# Side-chain replacements in a minibinder against a DksA/TraR zinc finger protein

The target was a bacterial zinc finger DksA/TraR C4-type domain-containing protein.

Target sequence: MDKKTLSRFKKNLLKEREQIVGEVKQTYVSSQEMGQDGTQDIGDEAANIYNKQILLSLNESERMRLHEVDEALDRIGSGAYGICEECGEPISLKRLEVRPVAKYCVACLSKMEKGKL

Starting binder sequence: SEEKLKELLRQVNEIAASDDYRSIEHLQTFYEIVYELKELIPDLDFEFLQRLPASYEQAMVRRAPEEVIKMFKKQLIDALQRAIEKEIKEVQN

A model of the two together, with the target as the first chain:
């Protein structure tokens, strides 16, 4: 996979990551504002605690989406993106365009669905 | 083109008529259809549409109950039919 194509997938995955985190941040901020009226100076330590609380507020579906995105970003960083983790064959570009977090080719998915892996 | 859109709709309708509620071959066809629609429909809500095959895939791989797999398959079929039929109407006008 050439560098331009890989960079495009990375950019789109980072955008999706920010969308997931942004949705949760909005929900968390709204929940925290209920019954509170105050402004605090946020330092690096307070920002880290705030981000941790956002991540703890993710529901199961959001955690799965975020985990899949982070795993795909890790595969880009290690040079393994677009290679089936089970058989080592390339994953089709058309599939990656629609499911950029895919880590198995269709043949291996078929085997997994039938319990043969 | 209108001919390509009609062919994609035929493929979706063929899958909709199948009693096979879990099929990796149908899943592959769904991914190819969504990819081609991204190229054919300039204002497609691709962010929404691309998630539907993933939901169907995950339900099958995790061996979710039959009702759940059928629900995701139906949601995907319905969304594809609406998107293709809407675009065919716009091209014909």
């Amino acid at each position: 996979m050439d560098k331009k194509t890989l960079s495009r997938f990375k950019k789109n995955l980072l955008k999706e990551r920010e969308q997931i985190v942004g949705e949760v941040k909005q929900t968390y901020v709204s929940s925290q504002e209920m019954g509170q009226d105050g402004t605090q100076d946020i330092g690096d330590e307070a920002a880290n605690i705030y981000n941790k609380q956002i991540l703890l507020s993710l529901n199961e579906s959001e955690r799965m989406r975020l985990h899949e995105v982070d795993e795909a970003l890790d595969r880009i960083g290690s040079g393994a993106y677009g290679i089936c983790e089970e058989c080592g064959e390339p994953i089709s570009l058309k599939r990656l365009e629609v499911r950029p977090v895919a880590k198995y080719c269709v043949a291996c998915l078929s085997k997994m669905e039938k319990g043969k892996l | 083109s209108e001919e390509k859109l009609k062919e994609l709709l035929r493929q979706v309708n063929e899958i909709a008529a199948s009693d096979d509620y879990r099929s990796i071959e149908h899943l592959q066809t769904f991914y190819e259809i969504v990819y081609e629609l991204k190229e054919l429909i300039p204002d497609l809500d691709f962010e929404f549409l691309q998630r539907l095959p993933a939901s169907y895939e995950q339900a099958m791989v995790r061996r979710a109950p039959e009702e759940v797999i059928k629900m995701f398959k139906k949601q995907l079929i319905d969304a594809l039919q609406r998107a293709i039929e809407k675009e065919i109407k716009e091209v014909q006008n």

All structures and effects on binding described here came from computation rather than measurement.

## 1. E57D

With E57D, the binder was predicted to bind far worse than the starting design, which remained the reference. Glu57, in binder helix 3, had formed salt bridges with target Arg95 and Arg99 and rested against Leu109. The variant could not be placed reliably on the target. Aspartate keeps the charge but is one methylene shorter, which suggested that reach mattered here.

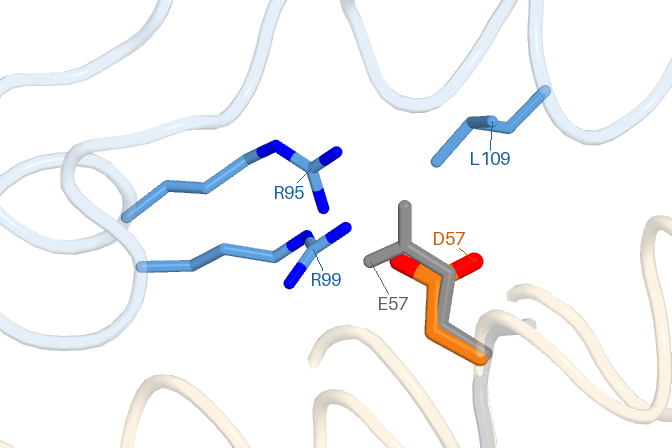
E57D overlaid on the reference pose, with the old side chain in gray, the new one in orange and target Arg95, Arg99 and Leu109 in blue. These views use one predicted model apiece and draw its polar contacts as dashes; some don't hold up in repeat predictions, and the text doesn't count them.

## 2. V61I

The V61I replacement left predicted binding essentially unchanged. In binder helix 3, Val61 had only grazed target Leu109, whereas the larger isoleucine packed against it. The closer contact brought no evident benefit, and the reference was retained.

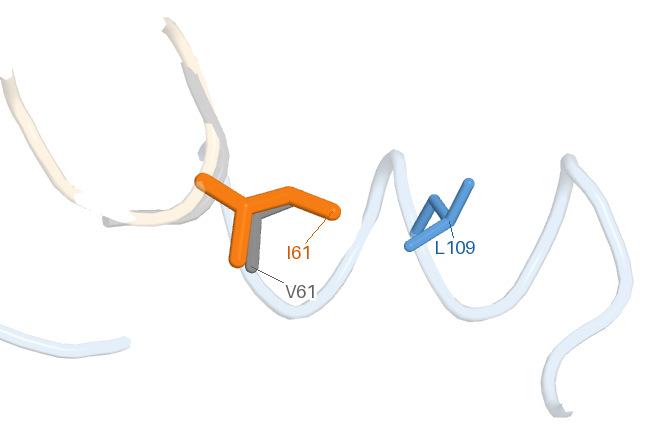
V61I beside target Leu109.

## 3. R63K

The R63K variant was predicted to bind about as well as the reference and was not adopted. Arg63, in a binder loop, had hydrogen-bonded to the backbone of target Met112. Lysine made no persistent contact, and binder Arg22 also lost its packing against target Glu113. These contacts appeared dispensable in this background.

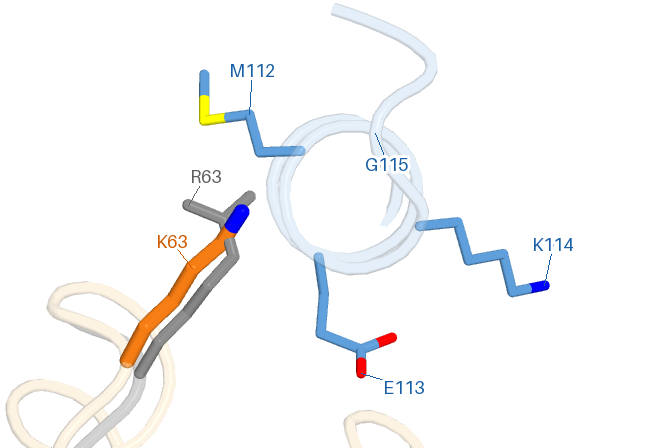
R63K with target Met112, Glu113, Lys114 and Gly115.

## 4. R22V and E57V

When R22V and E57V were combined, the modelled interaction got weaker, and neither was kept. Binder loop residue Arg22 had formed a salt bridge with target Glu113, and binder Glu57 with target Arg95 and Arg99. Valine can form no such pairs, and the variant's binding position was uncertain. Loss of Glu57 was a plausible cause given E57D, but the effect of R22V was not separated.

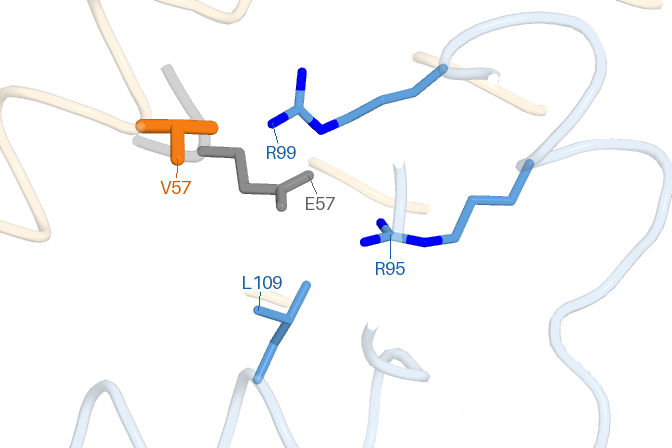
E57V overlaid on the reference pose, with target Arg95, Arg99 and Leu109.

## 5. P53L and V61L

Together, P53L and V61L improved the modelled interface, and this variant became the reference. Binder Pro53 had made no lasting contact, while Leu53 lightly touched target Val98. Binder Leu61 sat more fully against target Leu109 than valine had. Removing a proline may have stabilized helix 3, and leucine may have fitted position 61 better than the β-branched valine or isoleucine, but neither replacement was tested alone.

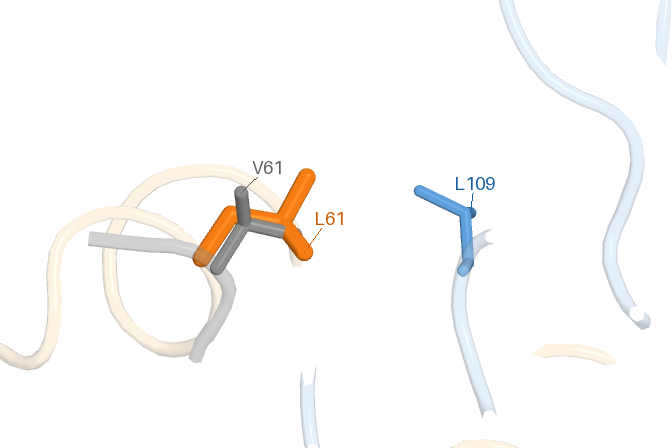
V61L beside target Leu109.

## 6. R22M and Q58M

Introducing R22M and Q58M made no appreciable difference to predicted binding, so the reference stood. Binder Met22 only brushed target Glu113, where arginine had formed a salt bridge. In binder helix 3, the hydrogen bond from Gln58 to target Glu68 gave way to glancing contacts with Met64, Glu68 and Arg99. Either the polar contacts contributed little or the changes offset each other.

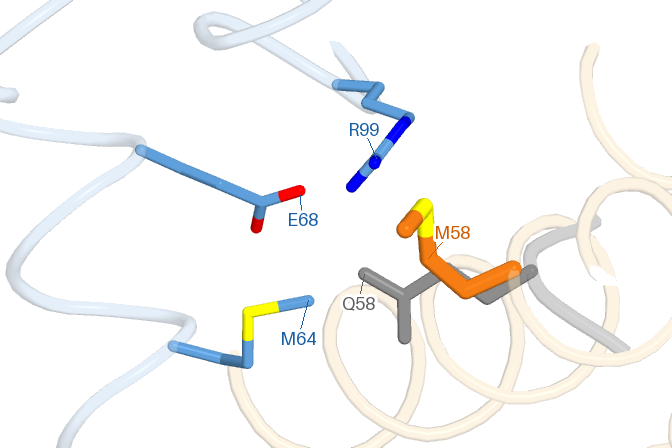
Q58M with target Met64, Glu68 and Arg99.

## 7. Y35W

With Y35W, the modelled interface deteriorated, and tyrosine was retained. Trp35, in binder helix 2, lay against target Lys94 and Glu97 just as Tyr35 had. Salt bridges even appeared from binder Glu32, Lys38 and Glu47 to target Lys94, Glu97 and Lys15, respectively. The contacts did not account for the decline.

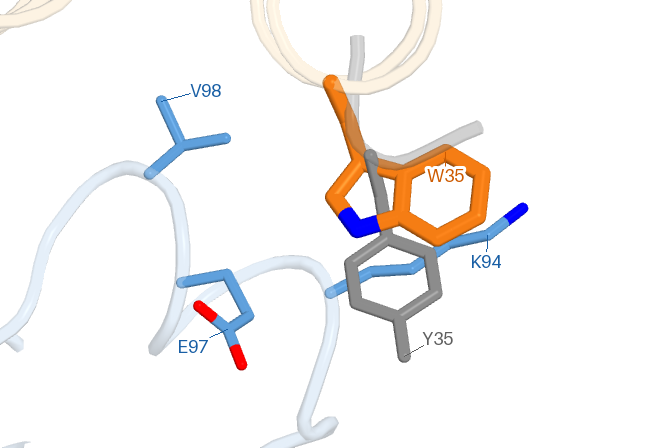
Y35W with target Lys94, Glu97 and Val98.

## 8. Q28S

After Q28S, the modelled interaction was about as strong as before, and the reference was kept. Both glutamine and serine at this helix 2 position contacted target Val106, suggesting that a long side chain was unnecessary. A salt bridge between binder Arg51 and target Glu23 disappeared without apparent cost.

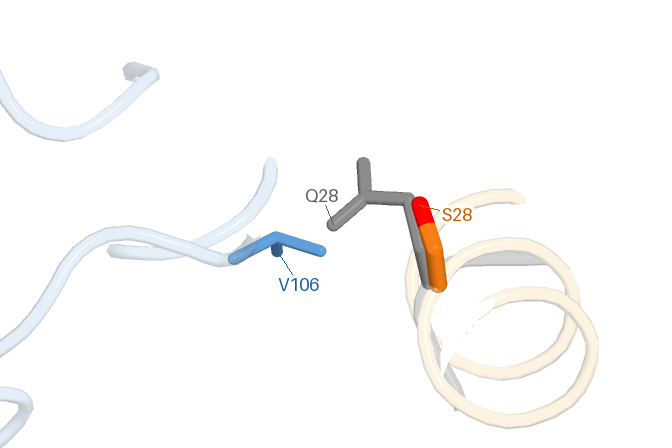
Q28S beside target Val106.

## 9. M60R

The M60R variant was predicted to bind better and became the reference. Met60, in binder helix 3, had not engaged the target consistently. Arg60 lay along target Glu113 and formed a salt bridge with it, a pairing of opposite charges that probably drove the gain.

Other contacts shifted too. Binder Ile24 left target Leu109 and Glu113 and, along with binder Leu27, gained contact with target Val106. Binder Tyr31 settled against target Arg95, while binder Arg51 lost its salt bridge to target Glu23.

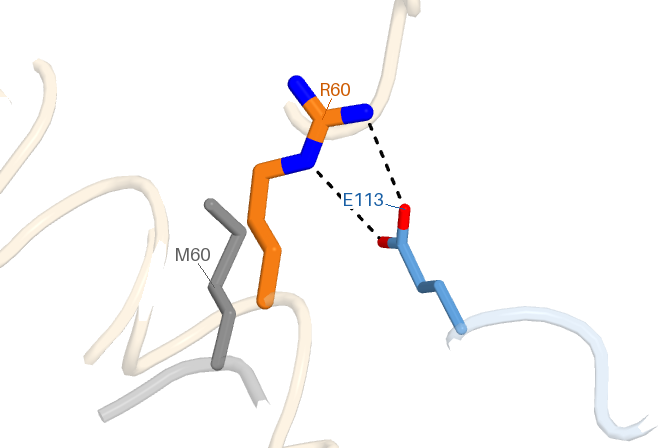
M60R beside target Glu113.

## 10. Y35D and L53I

Pairing Y35D with L53I weakened the modelled interaction, and both were dropped. Binder Asp35 only skimmed target Lys94, Glu97 and Val98, losing the packing of the tyrosine ring, whereas binder Ile53 touched Val98 as lightly as leucine had. Binder Glu32 and Glu36 lost contacts with target Lys94, and binder Arg22 its salt bridge to target Glu113, although binder Gln58 gained a hydrogen bond to target Glu68. A short, acidic side chain near target Glu97 seemed the likelier problem, but L53I could not be excluded.

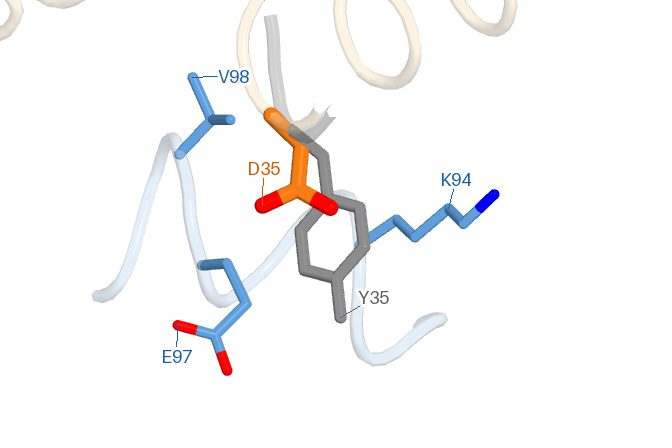
Y35D with target Lys94, Glu97 and Val98.

## 11. F46M and R63L

A variant carrying F46M and R63L was predicted to bind worse and was set aside. In binder helix 3, Met46 preserved the contact of Phe46 with target Val98. Binder Leu63 leaned on target Lys116, giving up arginine's hydrogen bonds to the backbone of Met112 and Glu113. Binder Lys38 gained a salt bridge to target Glu97. The penalty could have come from losing the aromatic ring, the hydrogen bonds or both.

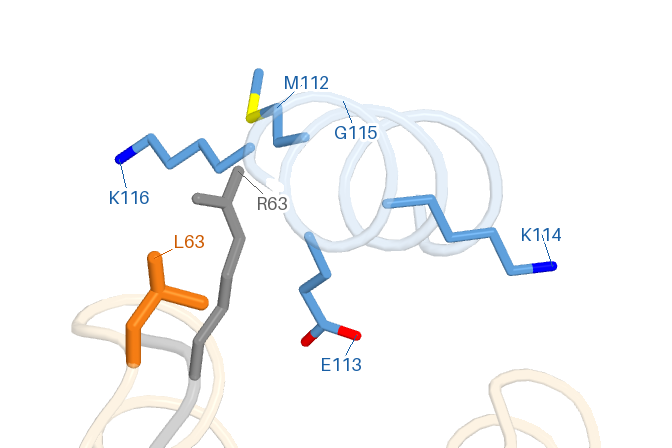
R63L with target residues Met112 through Lys116.

## 12. F46S

The single replacement F46S made the modelled interaction weaker, so phenylalanine stayed. Binder Ser46 did not maintain the contact with target Val98, and binder Glu32 no longer packed against target Lys94. A new hydrogen bond from binder Lys38 to the backbone of target Glu97 did not compensate. Serine was probably too small and polar to cover the hydrophobic valine.

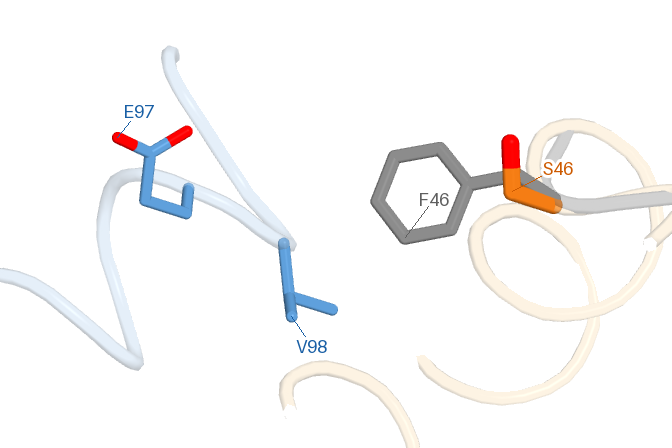
F46S with target Glu97 and Val98.

## 13. L53W

With L53W, the modelled interface deteriorated sharply, leaving the reference in place. Binder Trp53 packed against target Val98 and Arg99, where leucine had only grazed Val98, and binder Tyr31, Lys38 and Gln50 also gained contacts. However, binder Phe46 lost its packing against target Val98, and binder Glu36 its salt bridge to target Lys94. The bulky indole may have displaced a more favorable arrangement around Val98.

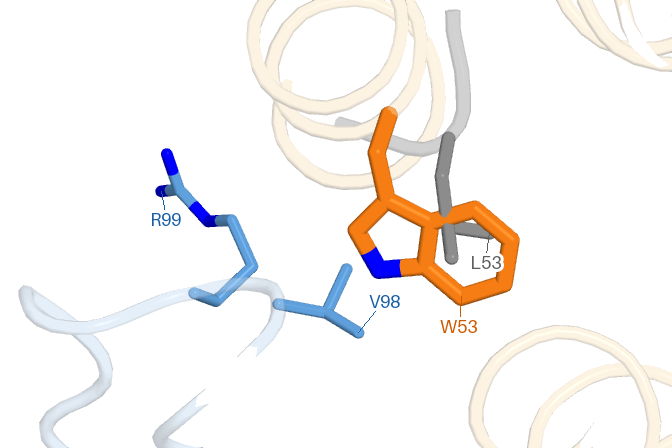
L53W with target Val98 and Arg99.

## 14. Y35S and E47N

The combination of Y35S and E47N was predicted to bind worse and was not carried forward. Binder Ser35 still contacted target Lys94, but hydrogen-bonded to Glu97 instead of packing against it. In binder helix 3, Asn47 lost the faint contact that glutamate had made with target Gln19. The hydrogen bond may have been a poor substitute for the ring, although neither replacement was isolated.

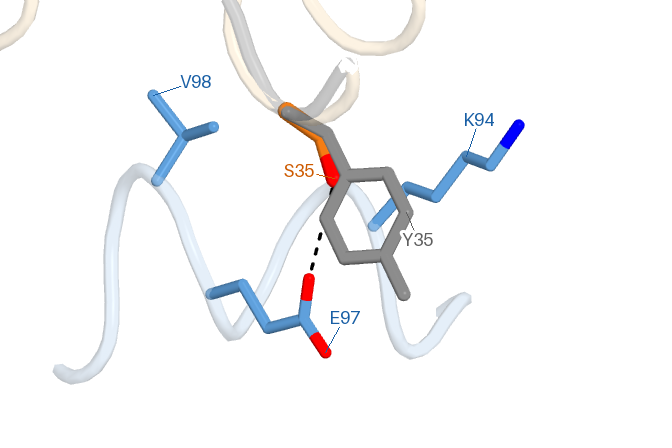
Y35S with target Lys94, Glu97 and Val98.

## 15. F46W

For F46W, predicted binding stayed level with the reference, which was retained. Binder Trp46 covered target Val98 as phenylalanine had and also reached Glu97, while binder Glu32 lost its packing against target Lys94. Read alongside F46S, this suggested that covering Val98 mattered but that a larger ring added little.

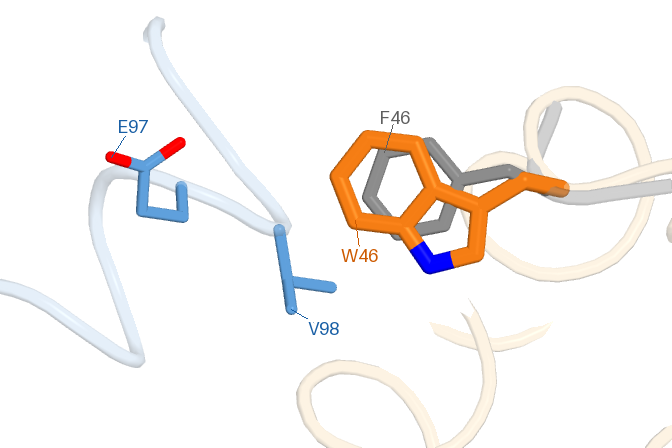
F46W with target Glu97 and Val98.

## 16. I24T

With I24T, the modelled interaction got stronger, and the variant became the reference. Ile24, in binder helix 2, had rested against target Val106 and Ser110. Threonine gave up the Val106 packing but stayed against Ser110 and hydrogen-bonded to it. Binder Arg22 gained a backbone hydrogen bond to target Lys114, while binder Leu61 lost its packing against target Met112. A small side chain bearing a hydroxyl probably suited the polar serine better.

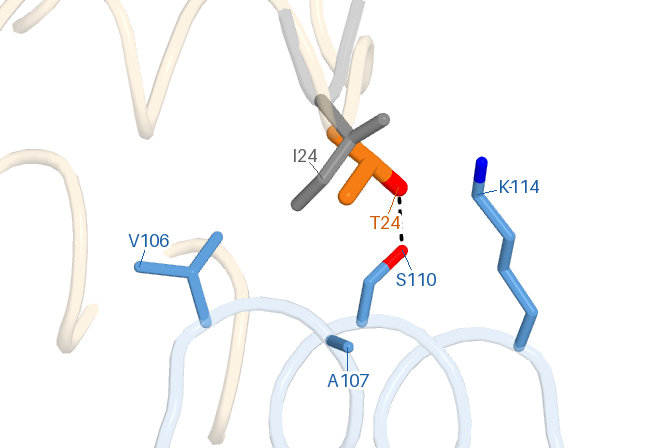
I24T with target Val106, Ala107, Ser110 and Lys114.

## Final design and target preferences

The best design overall carried I24T, P53L, M60R and V61L. It was predicted to bind far better than the starting design, and its interface was modelled with confidence.

Final binder sequence: SEEKLKELLRQVNEIAASDDYRSTEHLQTFYEIVYELKELIPDLDFEFLQRLLASYEQARLRRAPEEVIKMFKKQLIDALQRAIEKEIKEVQN

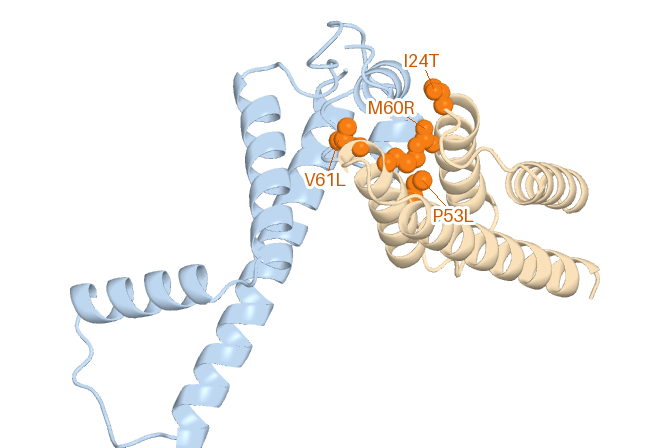
The final complex, with the target in pale blue, the binder in pale orange and side chains that differ from the start as orange spheres.

The predictions favored long, charged side chains opposite target charges: binder Glu57 facing target Arg95 and Arg99, and binder Arg60 facing target Glu113. They also favored threonine at binder position 24 to hydrogen-bond with target Ser110, tyrosine at 35 against target Lys94 and Glu97, and an aromatic ring at 46 over target Val98. Leucines at binder positions 53 and 61, near target Val98 and Leu109, were favored as a pair. Binder Tyr31, Val34 and Gln50 also surrounded target Val98 but were never varied.

The models argued against shortening binder Glu57, placing a small polar residue at 46, or introducing tryptophan at 35 or, especially, 53. Valine at 57 and small polar residues at 35 were also disfavored, though only alongside other replacements. Added bulk and extra contacts did not by themselves ensure better predicted binding.